A tyrosine in a helix was the lone aromatic landmark of this site, which otherwise ran across loops and a stretch of strand to a pair of polar helix residues. The target was a thioredoxin-like fold domain-containing protein from Pogseptimavirus VspSw1, and the binder was a nanobody. Every structure and binding outcome here came from computation, not experiment.

Target sequence: MKIYLFSSNGCYPCEKAQDVVSKILKENPLIDIIKVTRPDPLFASYGVVMVPTLLIDPGDKPGAALVGVSNITKVEVEGLLRDFGFLQ

Starting nanobody: QVQLVESGGGLVQAGGSLRLSCAASRSDVILLKVGWYRQAPGKQRELVADIWLDGSTNYADSVKGRFTIARDNAKNTAYLQMNSLKPEDTAVYYCNALVYTGLMLLLWGQGTQVTVSS

A model of the two together, with the target as the first chain:
Amino acid sequence: MKIYLFSSNGCYPCEKAQDVVSKILKENPLIDIIKVTRPDPLFASYGVVMVPTLLIDPGDKPGAALVGVSNITKVEVEGLLRDFGFLQ
Amino acid sequence: QVQLVESGGGLVQAGGSLRLSCAASRSDVILLKVGWYRQAPGKQRELVADIWLDGSTNYADSVKGRFTIARDNAKNTAYLQMNSLKPEDTAVYYCNALVYTGLMLLLWGQGTQVTVSS
């Protein structure tokens, strides 16, 4: 299982998405979210064209991602994590 | 919940054709971009082709002239017509879509095996 925050240097919306991620990590210390910064081959590997993108790769089934800072909210990220069984 | 439903893979002889399909599981969403990536054993996943809502397309150099991507917006479905298939086209093909549902989502299908025998 992998969870990525796709980002870029000098990206203020990405900093806002990181703030959401940080709150979730504080509440859920067993979850690991990996920051991926342009350029990185993982962008092409996952078809990520916009930042910020928060992507869940469960490994054993298709993943999903939230695209754009307006969609990367605590409610939406936690909902997606629950859908994949990483939160109850 | 929206999912991508894939179909159309299989075993085919070199020089043959296959048509892959990828459909959104709900009709009340917008496919902003839909396409296919492929991954052969021991290789990295690569873009094969994609098509945007405005009809613009991109193709990998290795498939230009042989593969054609199209979309049917009324069915929220994309099609990849794969002609003149070669053994090096053997891979798992993954549908990938940028979808608007009220949220902006990036989704993947489970993948479909395409095997081209010599």
């Amino acid at each position: 299982m992998k969870i990525y925050l796709f980002s870029s240097n000098g990206c203020y919306p990405c900093e806002k998405a990181q703030d959401v991620v940080s709150k979730i990590l504080k509440e859920n210390p067993l979850i690991d979210i990996i920051k991926v910064t342009r350029p990185d081959p993982l962008f092409a590997s996952y078809g990520v064209v916009m930042v910020p993108t928060l992507l869940i790769d469960p490994g054993d089934k298709p993943g999903a991602a939230l695209v754009g800072v307006s969609n990367i909210t605590k409610v939406e990220v936690e909902g997606l994590l629950r859908d994949f069984g990483f939160l109850q | 919940q929206v999912q991508l439903v894939e179909s159309g893979g299989g075993l085919v002889q070199a020089g043959g054709s296959l048509r892959l399909s990828c459909a959104a599981s709900r009709s009340d969403v917008i496919l902003l971009k839909v396409g296919w990536y492929r991954q052969a054993p021991g290789k990295q996943r690569e873009l094969v082709a994609d098509i945007w809502l405005d009809g613009s397309t991109n193709y990998a150099d290795s498939v230009k002239g042989r593969f054609t991507i199209a979309r049917d917006n009324a069915k929220n479905t994309a099609y990849l017509q794969m002609n003149s298939l070669k053994p090096e086209d053997t891979a798992v093909y993954y549908c990938n879509a940028l979808v608007y549902t009220g949220l902006m989502l990036l989704l993947w299908g489970q993948g479909t095996q395409v095997t081209v025998s010599s």

Numbering runs sequentially along each chain, not by an antibody scheme. At the start, the binder's CDR3 lay along the target's A64–V67 strand, with backbone hydrogen bonds from L106 to target A65 and from M104 to target V67. In the framework, W108 rested against that tyrosine, Y46, and target L55, G63 and A64, while Y37 met target G47 and Q110 met target P62. All edits were to the binder.

L106→M replaced a CDR3 leucine that leaned on target V48 and paired with the A65 backbone. The predicted verdict was an improved binder, and the variant became the current lead. Methionine kept the backbone bond and traded the V48 contact for packing on A65. Its flexible, unbranched chain may have settled more easily against the strand.

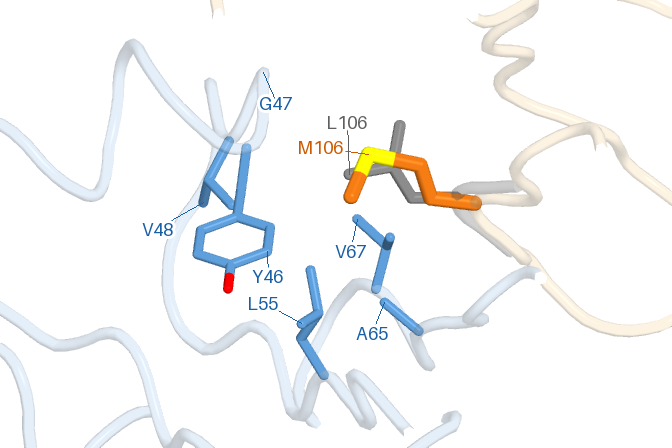
L106→M near target V48, L55 and A65, with the old side chain gray, the new one orange and target residues blue. Here and below, any dashes link polar atoms that lie close in one sampled model; the text goes by what most predictions agree on, which may be fewer bonds.

L103→I altered the CDR3 residue lying against target N71 and E76. The variant was predicted to match the current lead, which stayed in place. Isoleucine held on to E76 but not N71, suggesting that a hydrocarbon of the same size could shift here at little cost.

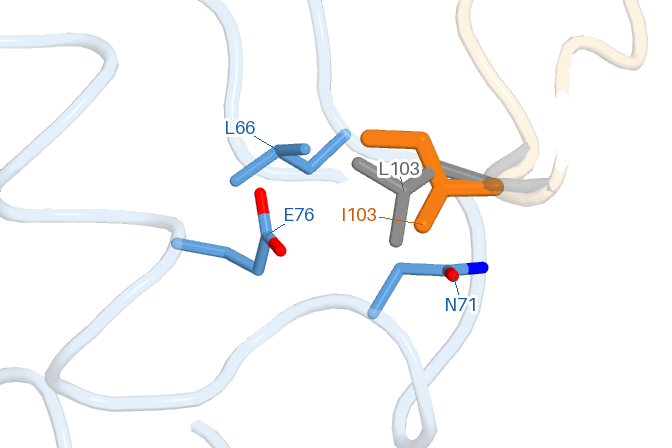
L103→I beside target L66, N71 and E76.

M104→L changed a residue that packed on target V67 and hydrogen-bonded through its backbone to V67 and N71. Following this edit, the binder was expected to bind more weakly, and the edit was dropped. Leucine kept all those interactions, so the contacts did not explain the loss.

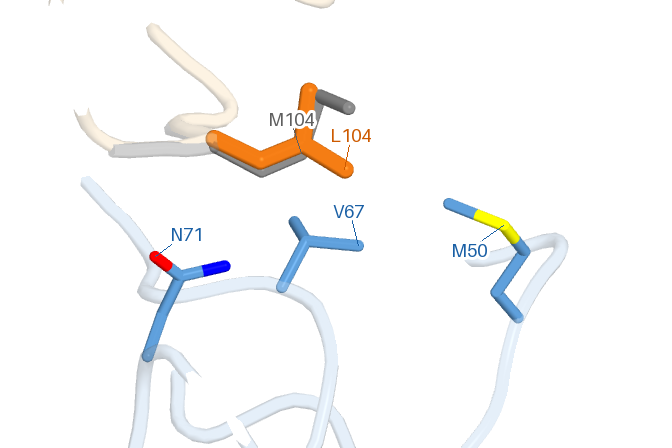
M104→L with target M50, V67 and N71.

M104→S put a small polar residue in place of the same methionine on target V67. According to the prediction, the variant bound far worse than the current lead. No reliable complex emerged. Serine could offer the same backbone bonds, so the missing nonpolar cover for V67 was the likelier problem.

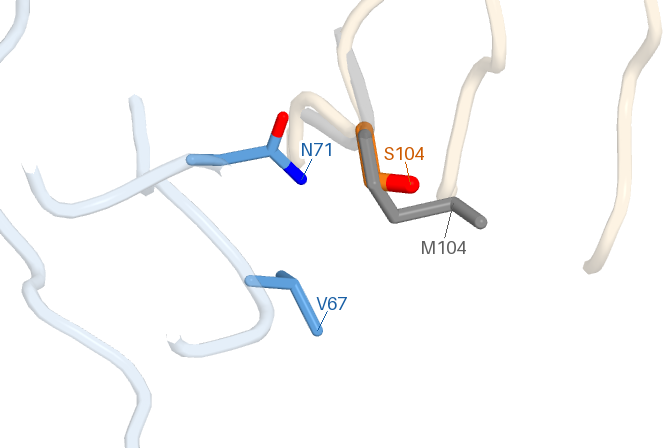
M104→S next to target V67 and N71.

L103→W exchanged the leucine on target N71 and E76 for the largest aromatic side chain. Predicted binding strength was far lower than for the current lead. The binder found no convincing placement, perhaps because the indole was too bulky for the space.

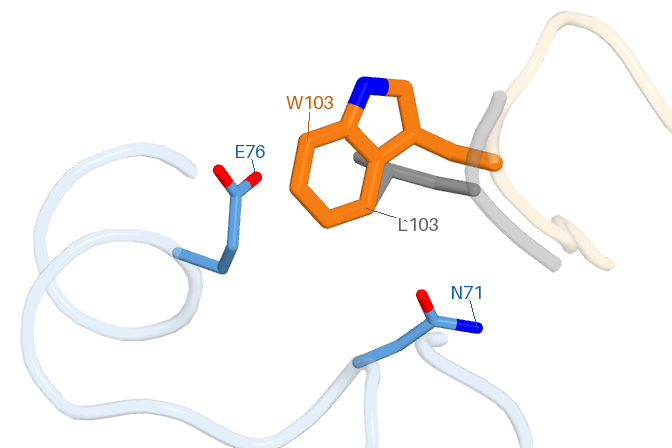
L103→W alongside target N71 and E76.

L103→N gave that leucine's place by target N71 and E76 to an amide of similar size. Computed affinity decreased sharply, and the binding mode was left uncertain. Although both neighbors were polar, the position seemed to depend on nonpolar packing more than on potential hydrogen bonds.

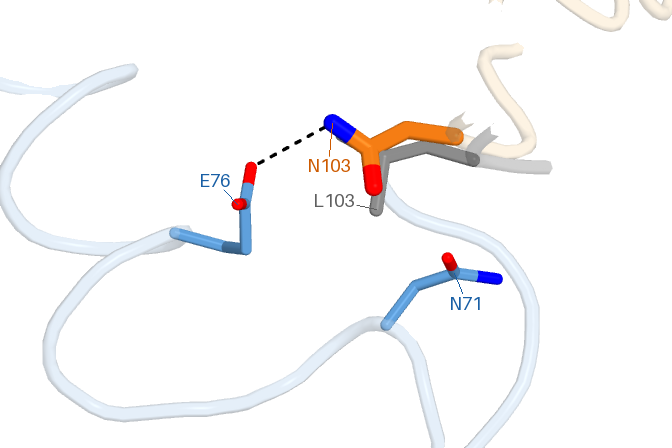
L103→N facing target N71 and E76.

L98→F + L107→F replaced two CDR3 leucines, the first resting on target V67 and the second by now only grazing G63 and A64. The modelled verdict was an impaired binder, and neither edit was kept. F98 packed on V49 instead of V67, F107 packed on A64, and binder L105 settled onto target L66. Leaving V67 may have outweighed those gains, but the two edits could not be judged separately.

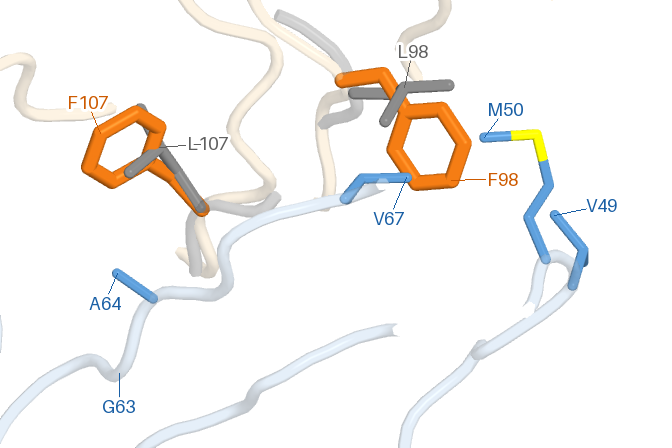
L98→F + L107→F among target V49, M50, G63, A64 and V67.

L98→N made the leucine on target V67 polar. The current lead was predicted to remain much the better binder. The variant had no dependable pose, plausibly because a short amide could neither cover the valine nor reach a polar partner.

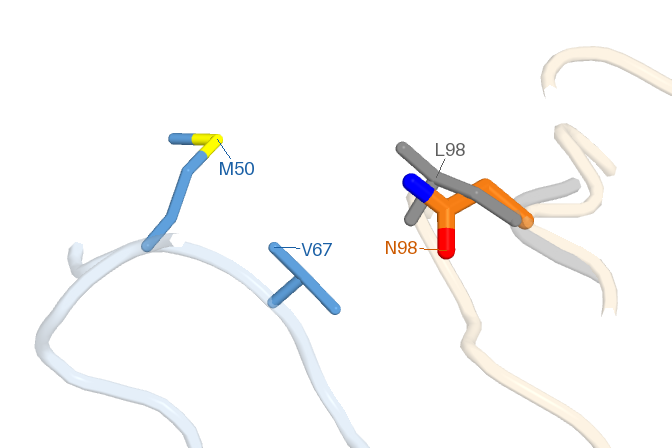
L98→N near target M50 and V67.

L107→S shrank the leucine that brushed target G63 and A64. With this edit, modelled binding was far weaker, and no trustworthy complex formed. Such light contact hardly explained so large a loss. The leucine may have helped hold CDR3 in shape.

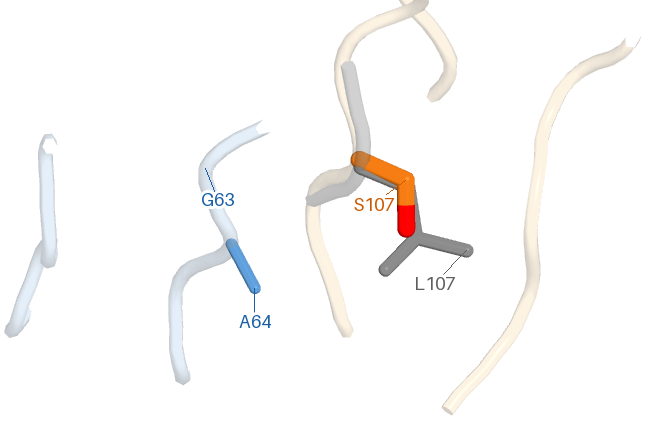
L107→S beside target G63 and A64.

L105→V shortened a CDR3 leucine in glancing contact with target A65, L66 and V67. The prediction had this variant binding worse than the current lead, and it was set aside. Valine skimmed the same residues, leaving the cause unclear, though its shorter reach toward L66 may have mattered.

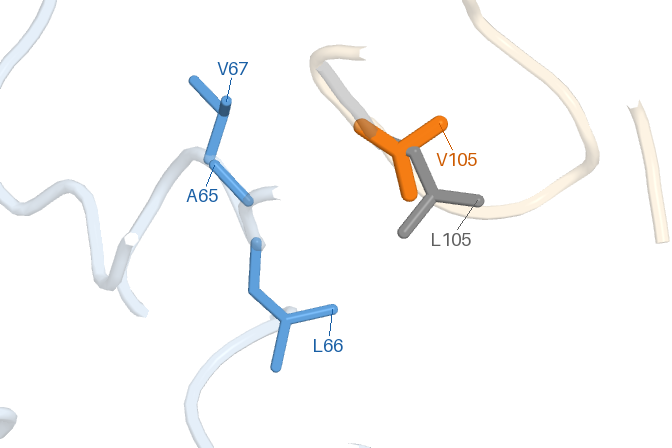
L105→V along target A65, L66 and V67.

L103→T placed a small, branched, hydroxyl-bearing side chain where leucine met target N71 and E76. Binding strength in the model seemed lower than for the current lead, so leucine stayed. Threonine kept N71 and lost E76. Isoleucine had given up a neighbor without penalty, so added polarity was a likelier cause than the lost contact alone.

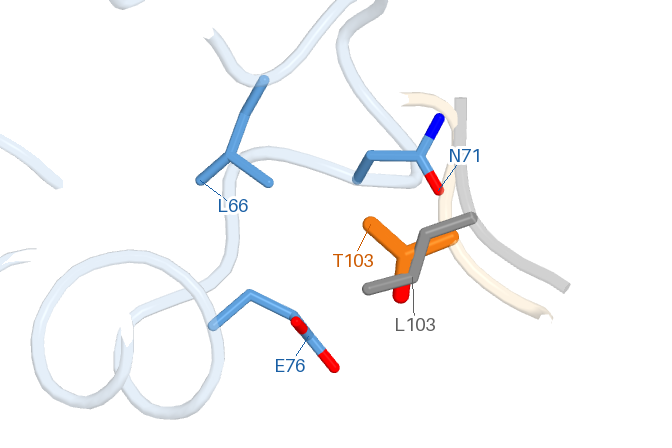
L103→T with target L66, N71 and E76.

L103→V + M104→L changed both the leucine on target N71 and E76 and the methionine that packed on V67 and bonded to V67 and N71. Predicted affinity increased, and the pair was carried into the current lead. Both positions kept their contacts, and binder L105 came to pack on target L66. Since M104→L alone had been unfavorable, valine either outweighed that cost or let leucine fit differently. L103→V was never tested alone.

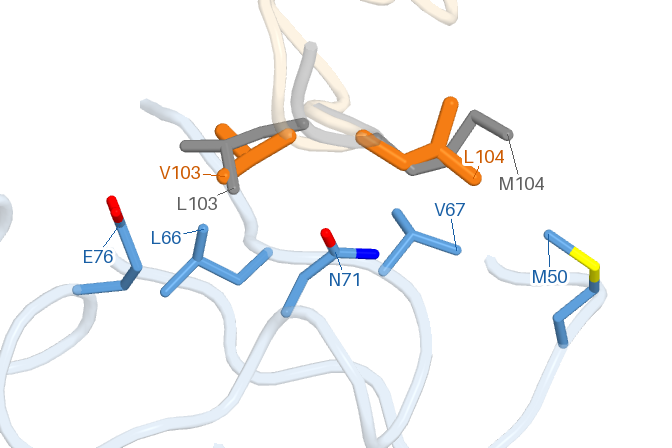
L103→V + M104→L against target M50, L66, V67, N71 and E76.

L98→Y swapped the leucine on target V67 for a ring tipped with a hydroxyl. The computed verdict was a stronger binder, and this variant took over as the current lead. Tyrosine packed on both V49 and V67 and hydrogen-bonded to the backbone of G47 and V49. Elsewhere, binder V103 lost target E76, and L104 lost its bond to target N71. Covering the valines while anchoring a hydroxyl in the loop apparently more than repaid those losses.

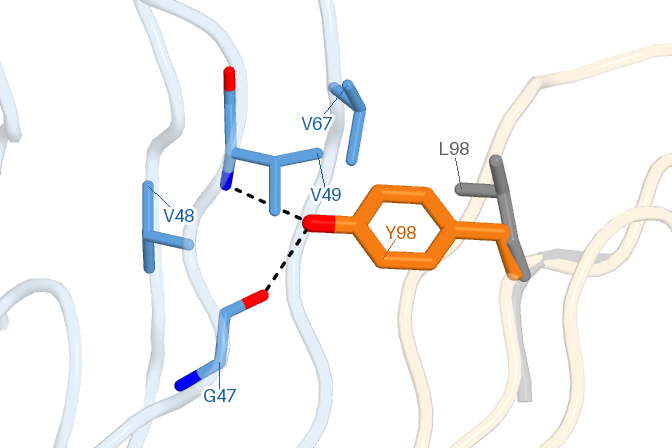
L98→Y by target G47, V48, V49 and V67.

Y98→H + V103→L replaced the tyrosine engaging target G47, V49 and V67, along with the valine on N71. The current lead was expected to remain the better binder by a wide margin. H98 only brushed V67, and binder W108 lost a backbone bond that it had been making to target G63. L103 reached N71 and E76, and L104 regained its N71 bond. Histidine's shorter reach was a plausible cause, although the paired edits left that unproven.

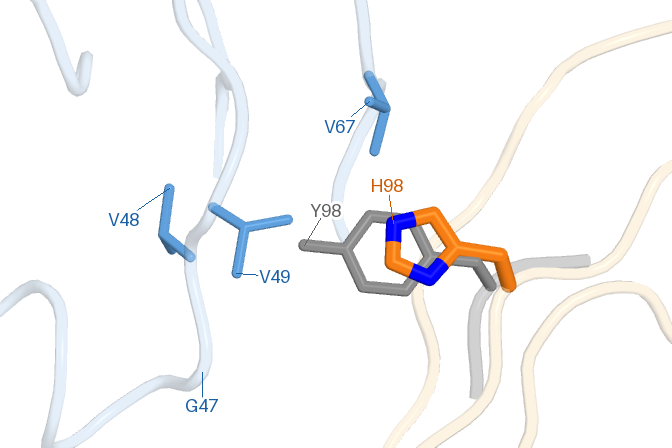
The Y98→H edit near target G47, V48, V49 and V67.

L107→W enlarged the leucine that now rested on target A64. After this edit, the binder was predicted to bind far more weakly, and leucine was retained. Tryptophan kept A64 and also reached F84, so the contacts did not account for the drop. Its bulk may have strained the neighboring strand pairing.

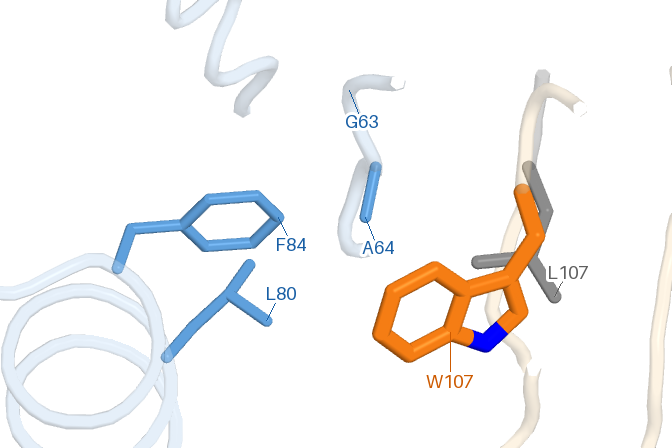
L107→W with target G63, A64, L80 and F84.

L105→Y put an aromatic ring where leucine was again just skimming target A65, L66 and V67. By the prediction, the variant bound about as well as the current lead, and it was not adopted. Tyrosine packed on L66, while binder W108 lost its backbone bond to target G63. The gain and loss may have offset each other.

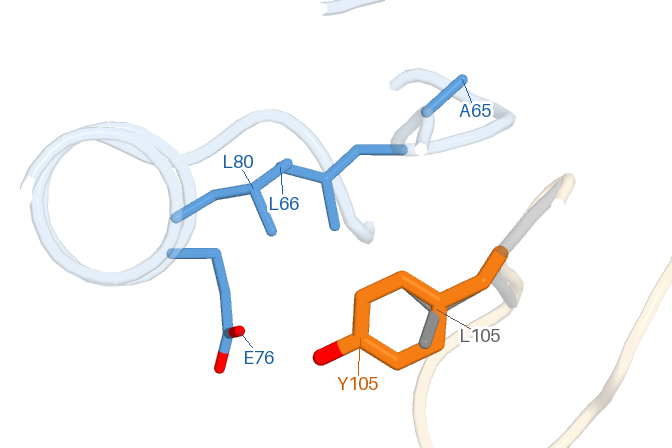
L105→Y beside target A65, L66, E76 and L80.

Y98→V substituted a short hydrocarbon for the tyrosine that covered target V49 and V67 and bonded to the G47 and V49 backbone. Modelled binding strength fell far below that of the current lead. Valine made no lasting target contact, and binder W108 lost its bond to target G63. V103 recovered target E76 and L104 its N71 bond, but these apparently could not replace the tyrosine's grip.

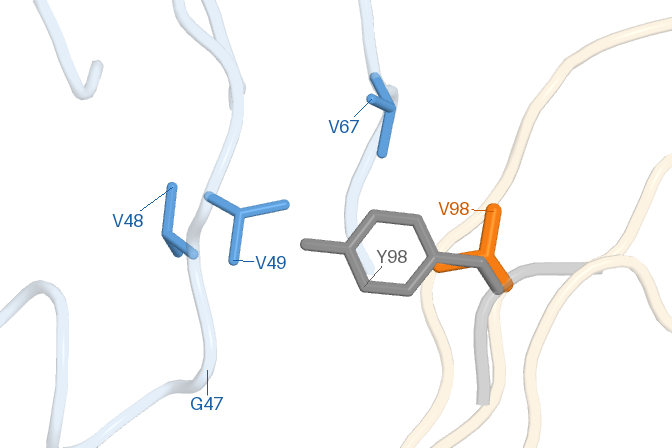
Y98→V opposite target G47, V48, V49 and V67.

Y98→K offered a long, charged chain in place of the same tyrosine on target G47, V49 and V67. Predicted affinity decreased steeply, with no credible bound arrangement. Lysine could donate hydrogen bonds, but it lacked the flat ring and would probably have brought an unpaired charge against the valines.

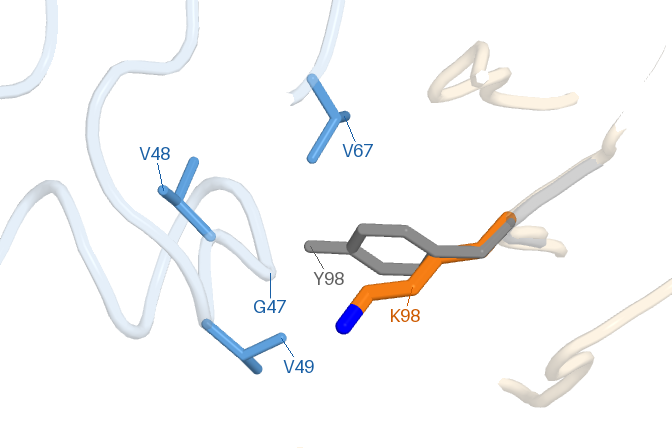
Y98→K, laid onto the earlier design's pose, with target G47, V48, V49 and V67.

L104→N introduced an amide where leucine packed on target V67 and paired with its backbone. The predicted verdict was a greatly impaired binder, and the edit was discarded. Asparagine kept both interactions and even restored the backbone bond to N71, so lost contacts were not the explanation. As with serine, a polar side chain seemed a poor cover for V67.

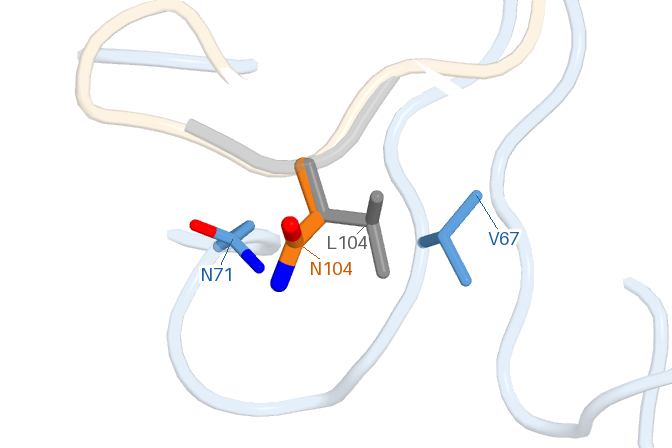
L104→N next to target V67 and N71.

The best design overall carried L98→Y + L103→V + L104 in place of methionine + L106→M. It was predicted to bind far better than the starting nanobody, with moderate confidence in the modelled interface.

Final nanobody: QVQLVESGGGLVQAGGSLRLSCAASRSDVILLKVGWYRQAPGKQRELVADIWLDGSTNYADSVKGRFTIARDNAKNTAYLQMNSLKPEDTAVYYCNAYVYTGVLLMLWGQGTQVTVSS

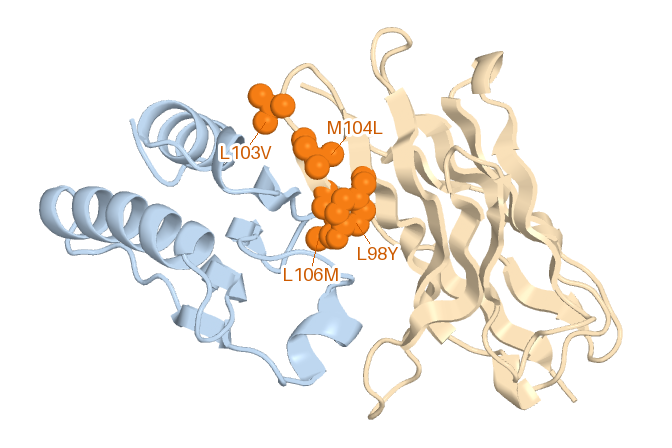
The whole final complex, with the target pale blue, the binder pale orange and side chains that differ from the start as orange spheres.

For this target, the predictions favored a largely nonpolar CDR3 paired with the target's strand, through backbone bonds from binder 104 to V67, 106 to A65 and 108 to G63. Binder 98 was best as tyrosine, with its ring on target V49 and V67 and its hydroxyl bonded to the loop backbone. Methionine suited binder 106, where it finally packed on target L55 and A65. Framework W108 packed on target Y46 and bonded to its backbone, and Y37 met target G47, though neither was varied.

Binder 104 needed a sizeable hydrophobic side chain over target V67, with leucine favored only alongside V103. Binder 103 suited a small or medium aliphatic residue despite its polar neighbors. Leucine was the best option tried at 107, and 105 accepted leucine or tyrosine more readily than valine. The predictions argued against polar replacements at 103, 104 and 107, tryptophan at 103 or 107, and short or charged side chains at 98. Extra contacts with target N71, E76 or F84 were no assurance of stronger predicted binding.